# Designing an antibody Fv against ribosomal protein uS11c

The target is small ribosomal subunit protein uS11c from Cyanidium caldarium.

Target sequence: MLKQSKKSSKKLKKSVIDGLIIINSTFNNTIVTATDCYGKVIAWASGGTEGFKGAKKGTPFAAQSATEKLIKALLEQGTQRIHISVSGPGPGRETSIRSFQTSGLQIISIKDITSVPFNGCRPPKKRRI

Starting Fv, numbered sequentially along each chain: VH: QVQLQESGPGLVKPSETLSLTCTVSGFSLTDYNVHWVRQAPGKGLEWLGVIYSDGTTYYNTPFTSRLTISVDTSKNQFSLKLSSVTAADTAVYYCARFGQGALDHWGQGTLVTVSS VL: EIVLTQSPDFQSVTPKEKVTITCRASQSVMFLLHWYQQKPDQSPKLLIKHAKDLVSGIPSRFSGSGSGTDFTLTINSLEAEDAATYYCQQTSGLPYTFGQGTKLEIK

Every structure and binding effect described here is a computational prediction, not a measurement.

## The heavy loops and light CDR3

Per the model, heavy D31M + D54N + Y58N probably impairs recognition severely. Heavy D54 starts in a salt bridge with target R81, which neutral asparagine cannot form, and heavy Y58 packs against and hydrogen-bonds to target Q106. The variant cannot be placed reliably, so its new contacts are unknown.

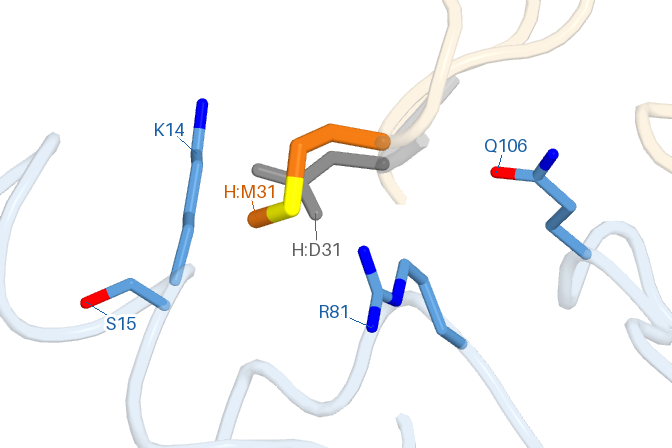
Heavy D31M with target K14, S15, R81 and Q106, the earlier binder overlaid on the new pose (old side chain gray, new orange, target blue). In every panel, a dashed line is a polar contact in that particular model; only those that persist from model to model count as bonds in the text.

Heavy T56N + light K52S leaves predicted engagement comparable to the start. Neither new residue contacts the target steadily. The pose shifts, and hydrogen bonds gained by heavy CDR1 may offset losses that include the salt bridge to target R81.

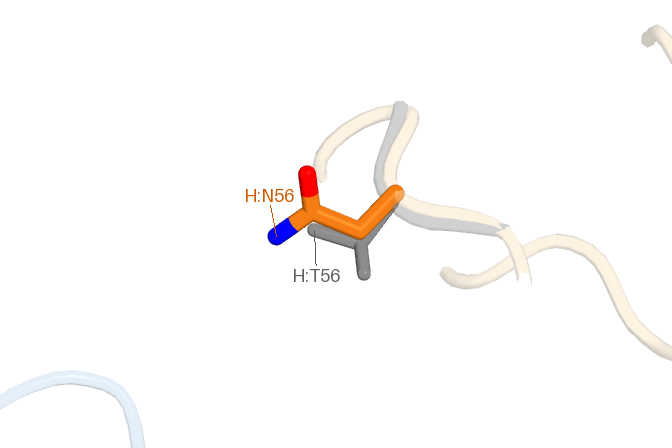
Heavy T56N, overlaid on the new pose, with no target residue near enough to draw.

If heavy N33T + heavy Y52S + light S92T is introduced, binding is expected to weaken greatly. Originally, heavy N33 hydrogen-bonds to target Q80, heavy Y52 rests against target R81, and light S92 bonds to the backbone of target T102 and G104. Disturbing these together may explain why no credible pose emerges.

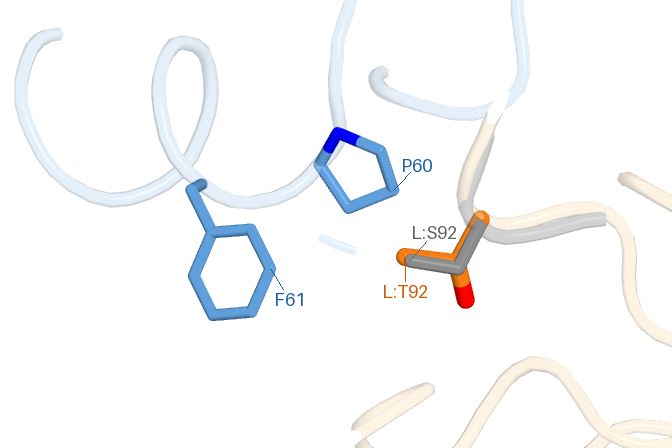
Light S92T, overlaid on the new pose, with target P60 and F61.

The heavy Q100K + light G93N variant's predicted affinity rises, making it the best design so far. Heavy K100 lies against target E76 as the glutamine did, plausibly adding charge attraction, while light N93 just reaches target T102. The pose shifts, and heavy Y52 and Y58 lose their packing. Neither edit can be credited alone.

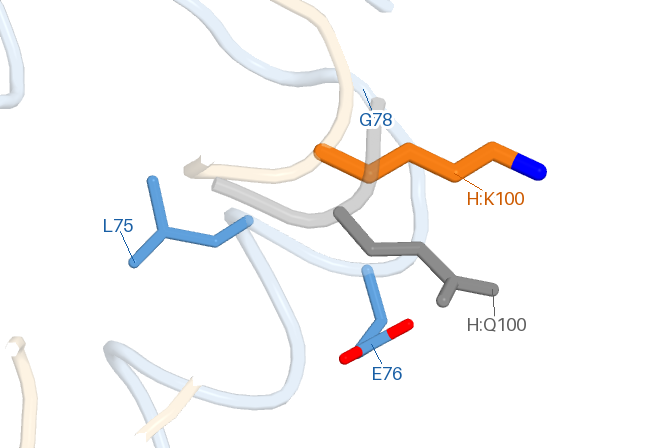
Heavy Q100K with target L75, E76 and G78.

The likely effect of heavy Y52L + T56S is weaker modelled binding. Heavy S56 gains a hydrogen bond to target R81, while heavy L52 only grazes target Q106 and I108. The pose is different, so the new bond is not simply an addition to the old interface.

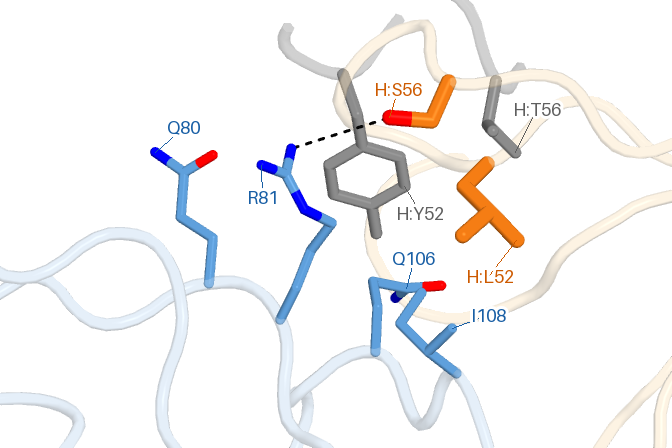
Heavy Y52L + T56S with target Q80, R81, Q106 and I108.

Per the model, heavy D31S + F98D + K100Q probably impairs recognition sharply, leaving no dependable pose. Heavy D31 had bonded to target Q80 through its backbone, and heavy F98 had no steady contact. Losing the positive charge beside target E76 while adding an acid to the same loop may contribute.

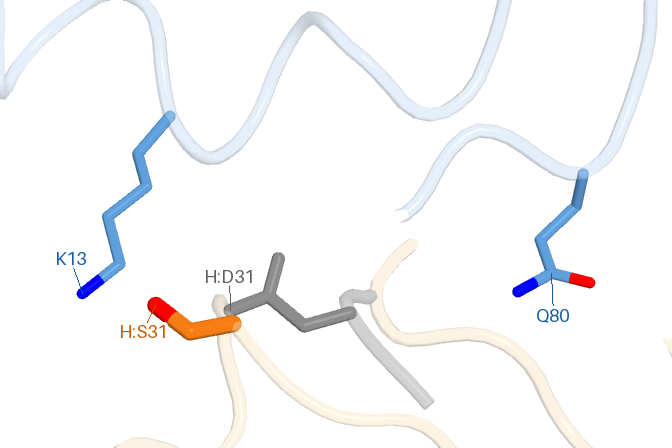
Heavy D31S with target K13 and Q80.

Light M30F + S92F greatly reduces predicted engagement, and the pose becomes uncertain. Light M30 had fitted against target E68, I71 and S103, and light S92 against the target backbone. Rigid aromatic rings may be too bulky for these sites.

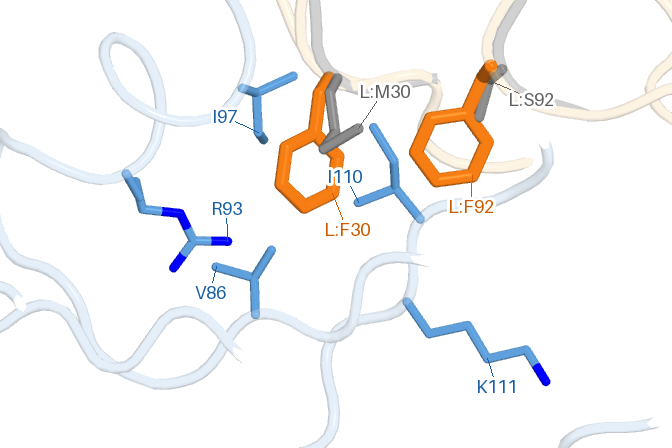
Light M30F + S92F, overlaid on the new pose, with target V86, R93, I97, I110 and K111.

## Around heavy CDR2 and CDR3

With heavy S53T + T56N, binding is expected to improve, and this becomes the best design so far. Heavy T53 packs against target I17, which serine only brushed, plausibly through its extra methyl group. Heavy N56 remains marginal. Heavy D54 gains a hydrogen bond to target Q106, while light S92 loses its bond to target G104.

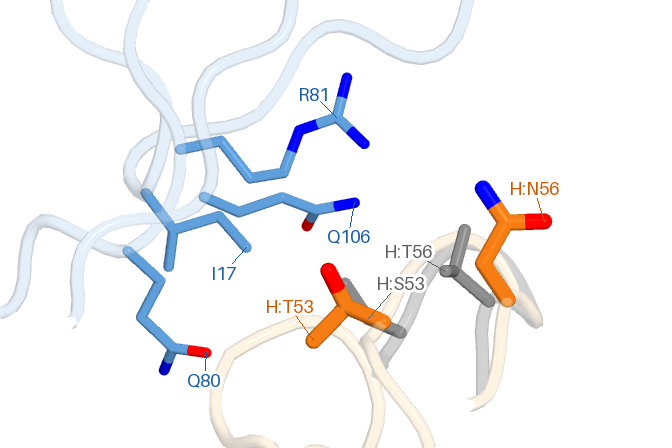
Heavy S53T + T56N with target I17, Q80, R81 and Q106.

The heavy F98Y + light K52S variant's computed affinity stays about level, and it is not kept. Heavy Y98 only skims target L75, Q80 and G104, and light S52 has no steady partner. New heavy CDR2 contacts with the target's N-terminal segment bring no evident benefit.

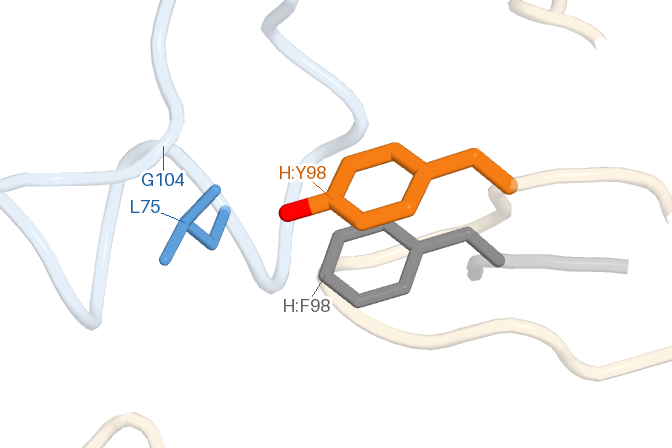
Heavy F98Y with target L75 and G104.

The likely effect of heavy F98Y + heavy A102V + light K52S is weaker predicted binding. Only heavy A102V separates this from the previous variant, implicating it in this background. Neither alanine nor valine contacts the target steadily, so the loss of hydrogen bonds to target Q80 and Q106 is presumably indirect.

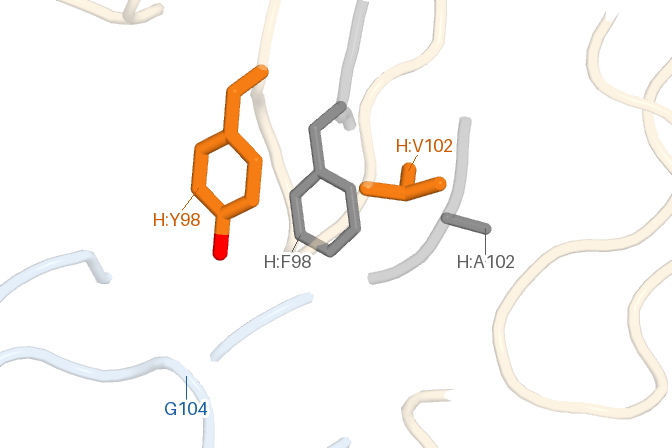
Heavy F98Y + A102V with target G104.

Per the model, heavy T53S + K100Q probably impairs recognition. Heavy S53 gains a hydrogen bond to target R81, and heavy Q100 to the backbone of target E76. However, packing against target I17 disappears, and target E76 loses its salt bridge with light K49 and hydrogen bond with light H50. These losses seem to outweigh the gains.

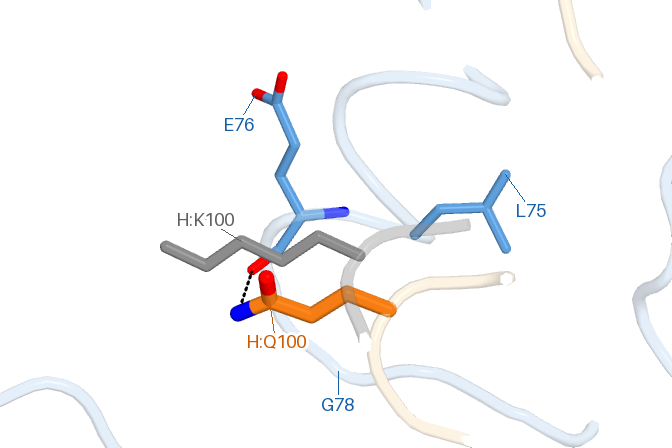
Heavy K100Q with target L75, E76 and G78.

## The light loops and the target helices

Light H50L + S92Q reduces predicted engagement. Light Q92 adds contact with target T102, but leucine cannot replace the hydrogen bond from light H50 to target E76. Light K49 also loses its salt bridge, and packing against target L75 loosens, suggesting a poorer fit along that helix.

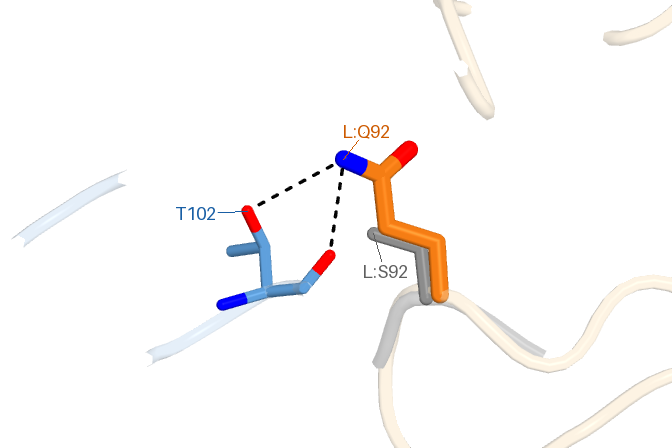
Light S92Q with target T102.

If light M30K + L32V + H50N is introduced, binding is expected to weaken drastically. The original residues pack against target E68, S103 and L75, respectively. Lysine might in principle pair with target E68, but no trustworthy pose forms, perhaps because too much packing changes at once.

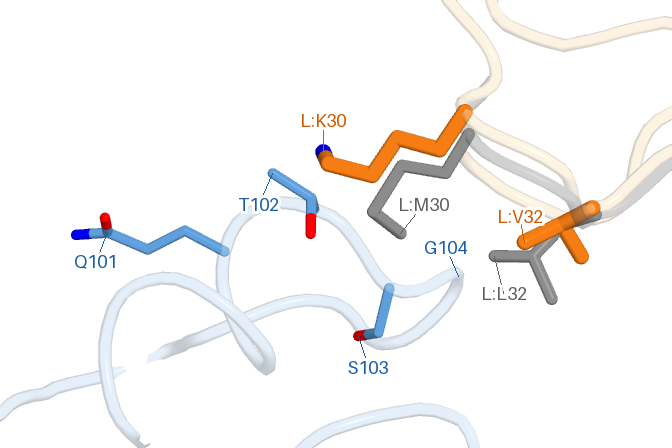
Light M30K + L32V, overlaid on the new pose, with target Q101, T102, S103 and G104.

The heavy Y32T + light H50Y variant's predicted affinity holds roughly steady, and it is not carried forward. Light Y50 gives up the histidine's hydrogen bond but spreads across target K72, L75 and E76, possibly an even trade. Heavy position 32 stays in only faint contact with target Q80.

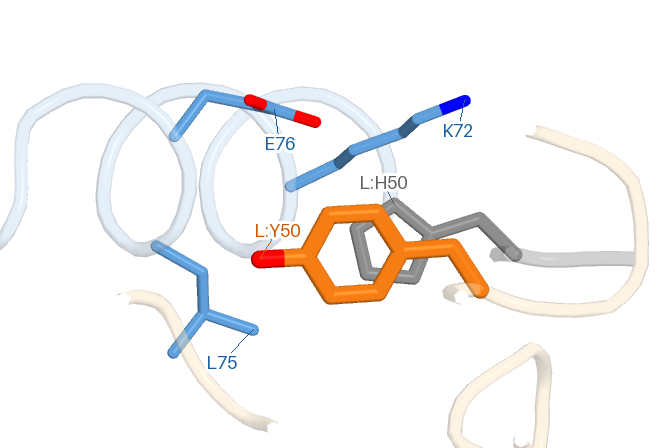
Light H50Y with target K72, L75 and E76.

The likely effect of light L32N + H50R is much weaker modelled binding. Locally both look attractive: light N32 bonds to the backbone of target T102, and light R50 forms a salt bridge with target E76. Yet the pose shifts, costing the heavy N33 bond to target Q80, light F31 packing against target L75, and the light D53 bridge to target K72.

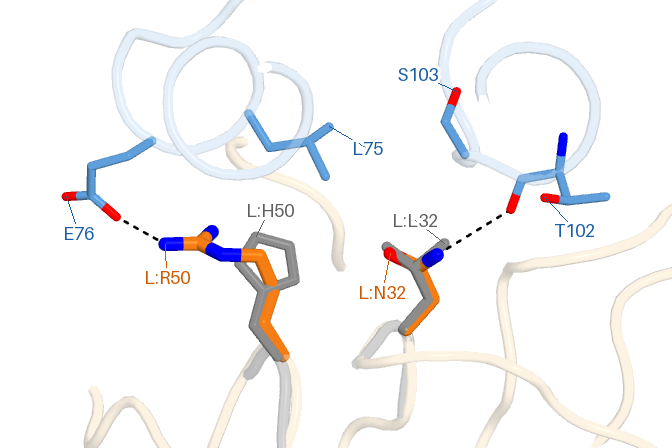
Light L32N + H50R, overlaid on the new pose, with target L75, E76, T102 and S103.

## The CDR3 loops and the periphery

Per the model, light S92F + N93S probably impairs recognition severely, with no reliable placement. Both original residues engage target T102, the serine by a hydrogen bond to its backbone and the asparagine by packing. Phenylalanine lacks the hydroxyl and may crowd the site.

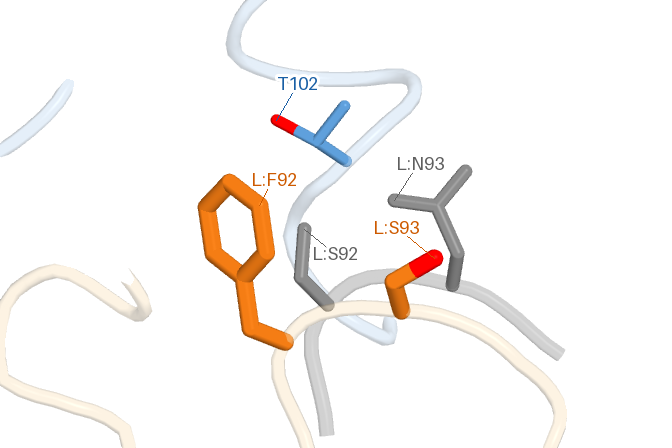
Light S92F + N93S with target T102.

Heavy N56Y + light S92Q greatly reduces predicted engagement and leaves the pose unresolved. Heavy N56 had merely brushed target Q106, whereas light S92 bonded to target T102. Light S92Q allowed a pose earlier, so the tyrosine may contribute, although no variant isolates it.

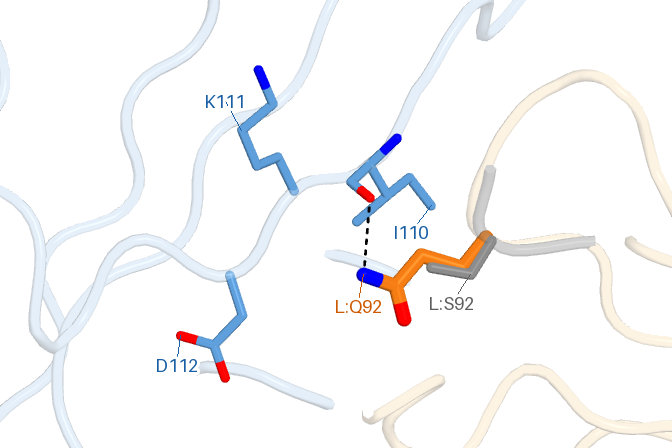
Light S92Q, overlaid on the new pose, with target I110, K111 and D112.

With heavy F98N + K100Q, binding is expected to weaken greatly. The binder adopts a different pose, moving heavy position 100 from target L75 and E76 toward Q101 and T102. Heavy F98 had made little contact, so its ring may instead support the loop's shape.

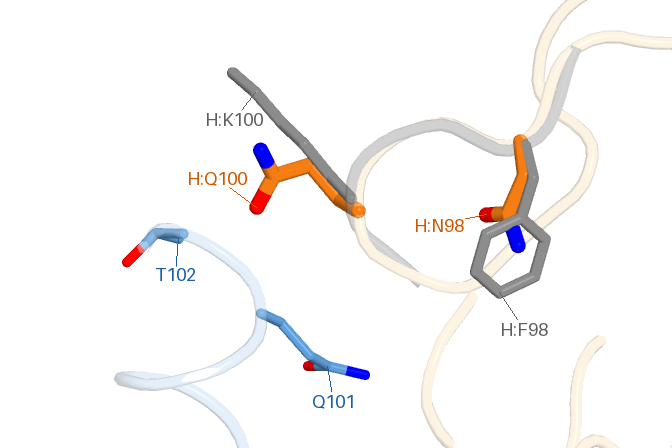
Heavy F98N + K100Q, overlaid on the new pose, with target Q101 and T102.

The light V29I + K52S + V55L variant's predicted affinity rises slightly, and the edits are kept. None of these positions contacts the target steadily before or after, and heavy D54 loses its bond to target Q106. The contacts do not explain the gain.

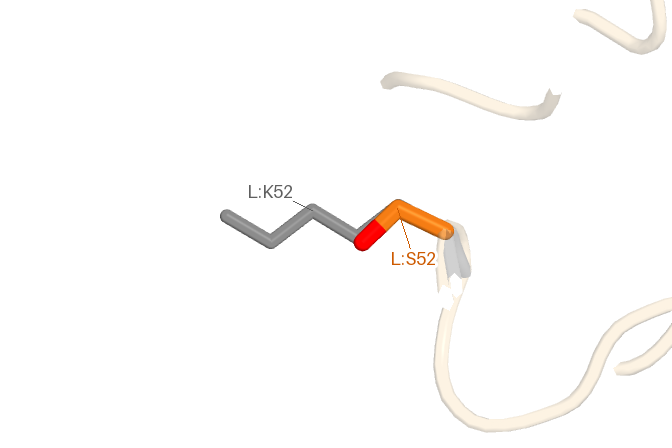
Light K52S, overlaid on the new pose, with no target residue near enough to draw.

## The whole interface

The best design overall carries heavy S53T + T56N + Q100K and light V29I + K52S + V55L + G93N. It is predicted to bind far better than the start, with moderate confidence in the modelled interface.

Final sequence: VH: QVQLQESGPGLVKPSETLSLTCTVSGFSLTDYNVHWVRQAPGKGLEWLGVIYTDGNTYYNTPFTSRLTISVDTSKNQFSLKLSSVTAADTAVYYCARFGKGALDHWGQGTLVTVSS VL: EIVLTQSPDFQSVTPKEKVTITCRASQSIMFLLHWYQQKPDQSPKLLIKHASDLLSGIPSRFSGSGSGTDFTLTINSLEAEDAATYYCQQTSNLPYTFGQGTKLEIK

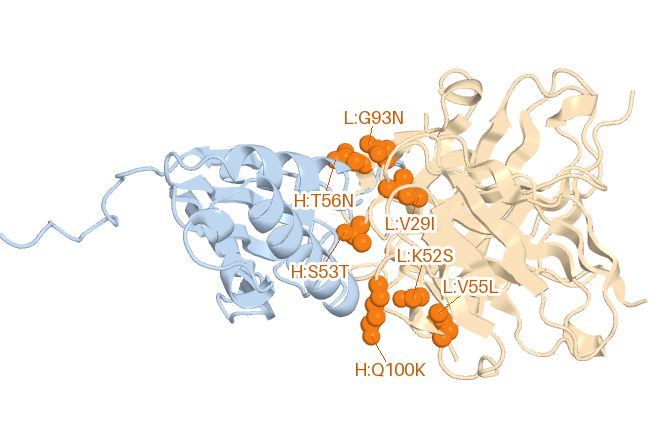
The final complex, with the target pale blue, the binder pale orange and side chains that differ from the start as orange spheres.

Along the target helix from E68 to E76, the predictions favor hydrophobic packing bordered by complementary charges. Light M30 and F31 together cover target E68, I71, K72 and L75, and light D53 pairs with target K72. Heavy K100, light K49 and light H50 surround target E76, with tyrosine apparently tolerated at light 50. Nearby, light L32 rests against target S103, and the small, polar light S92 bonds to the backbone of target T102 and G104.

On the heavy side, the predictions favor hydrogen bonds from heavy N33 and the heavy D31 backbone to target Q80, threonine at heavy 53 against target I17, and an acid at heavy 54 facing target R81.

They disfavor larger residues at light 92, loss of the ring at light 50 or heavy 98, valine at heavy 102, and a return to glutamine at heavy 100, although most of this evidence comes from combined edits. Above all, they disfavor gaining a local bond at the expense of the contacts around target L75 and E76.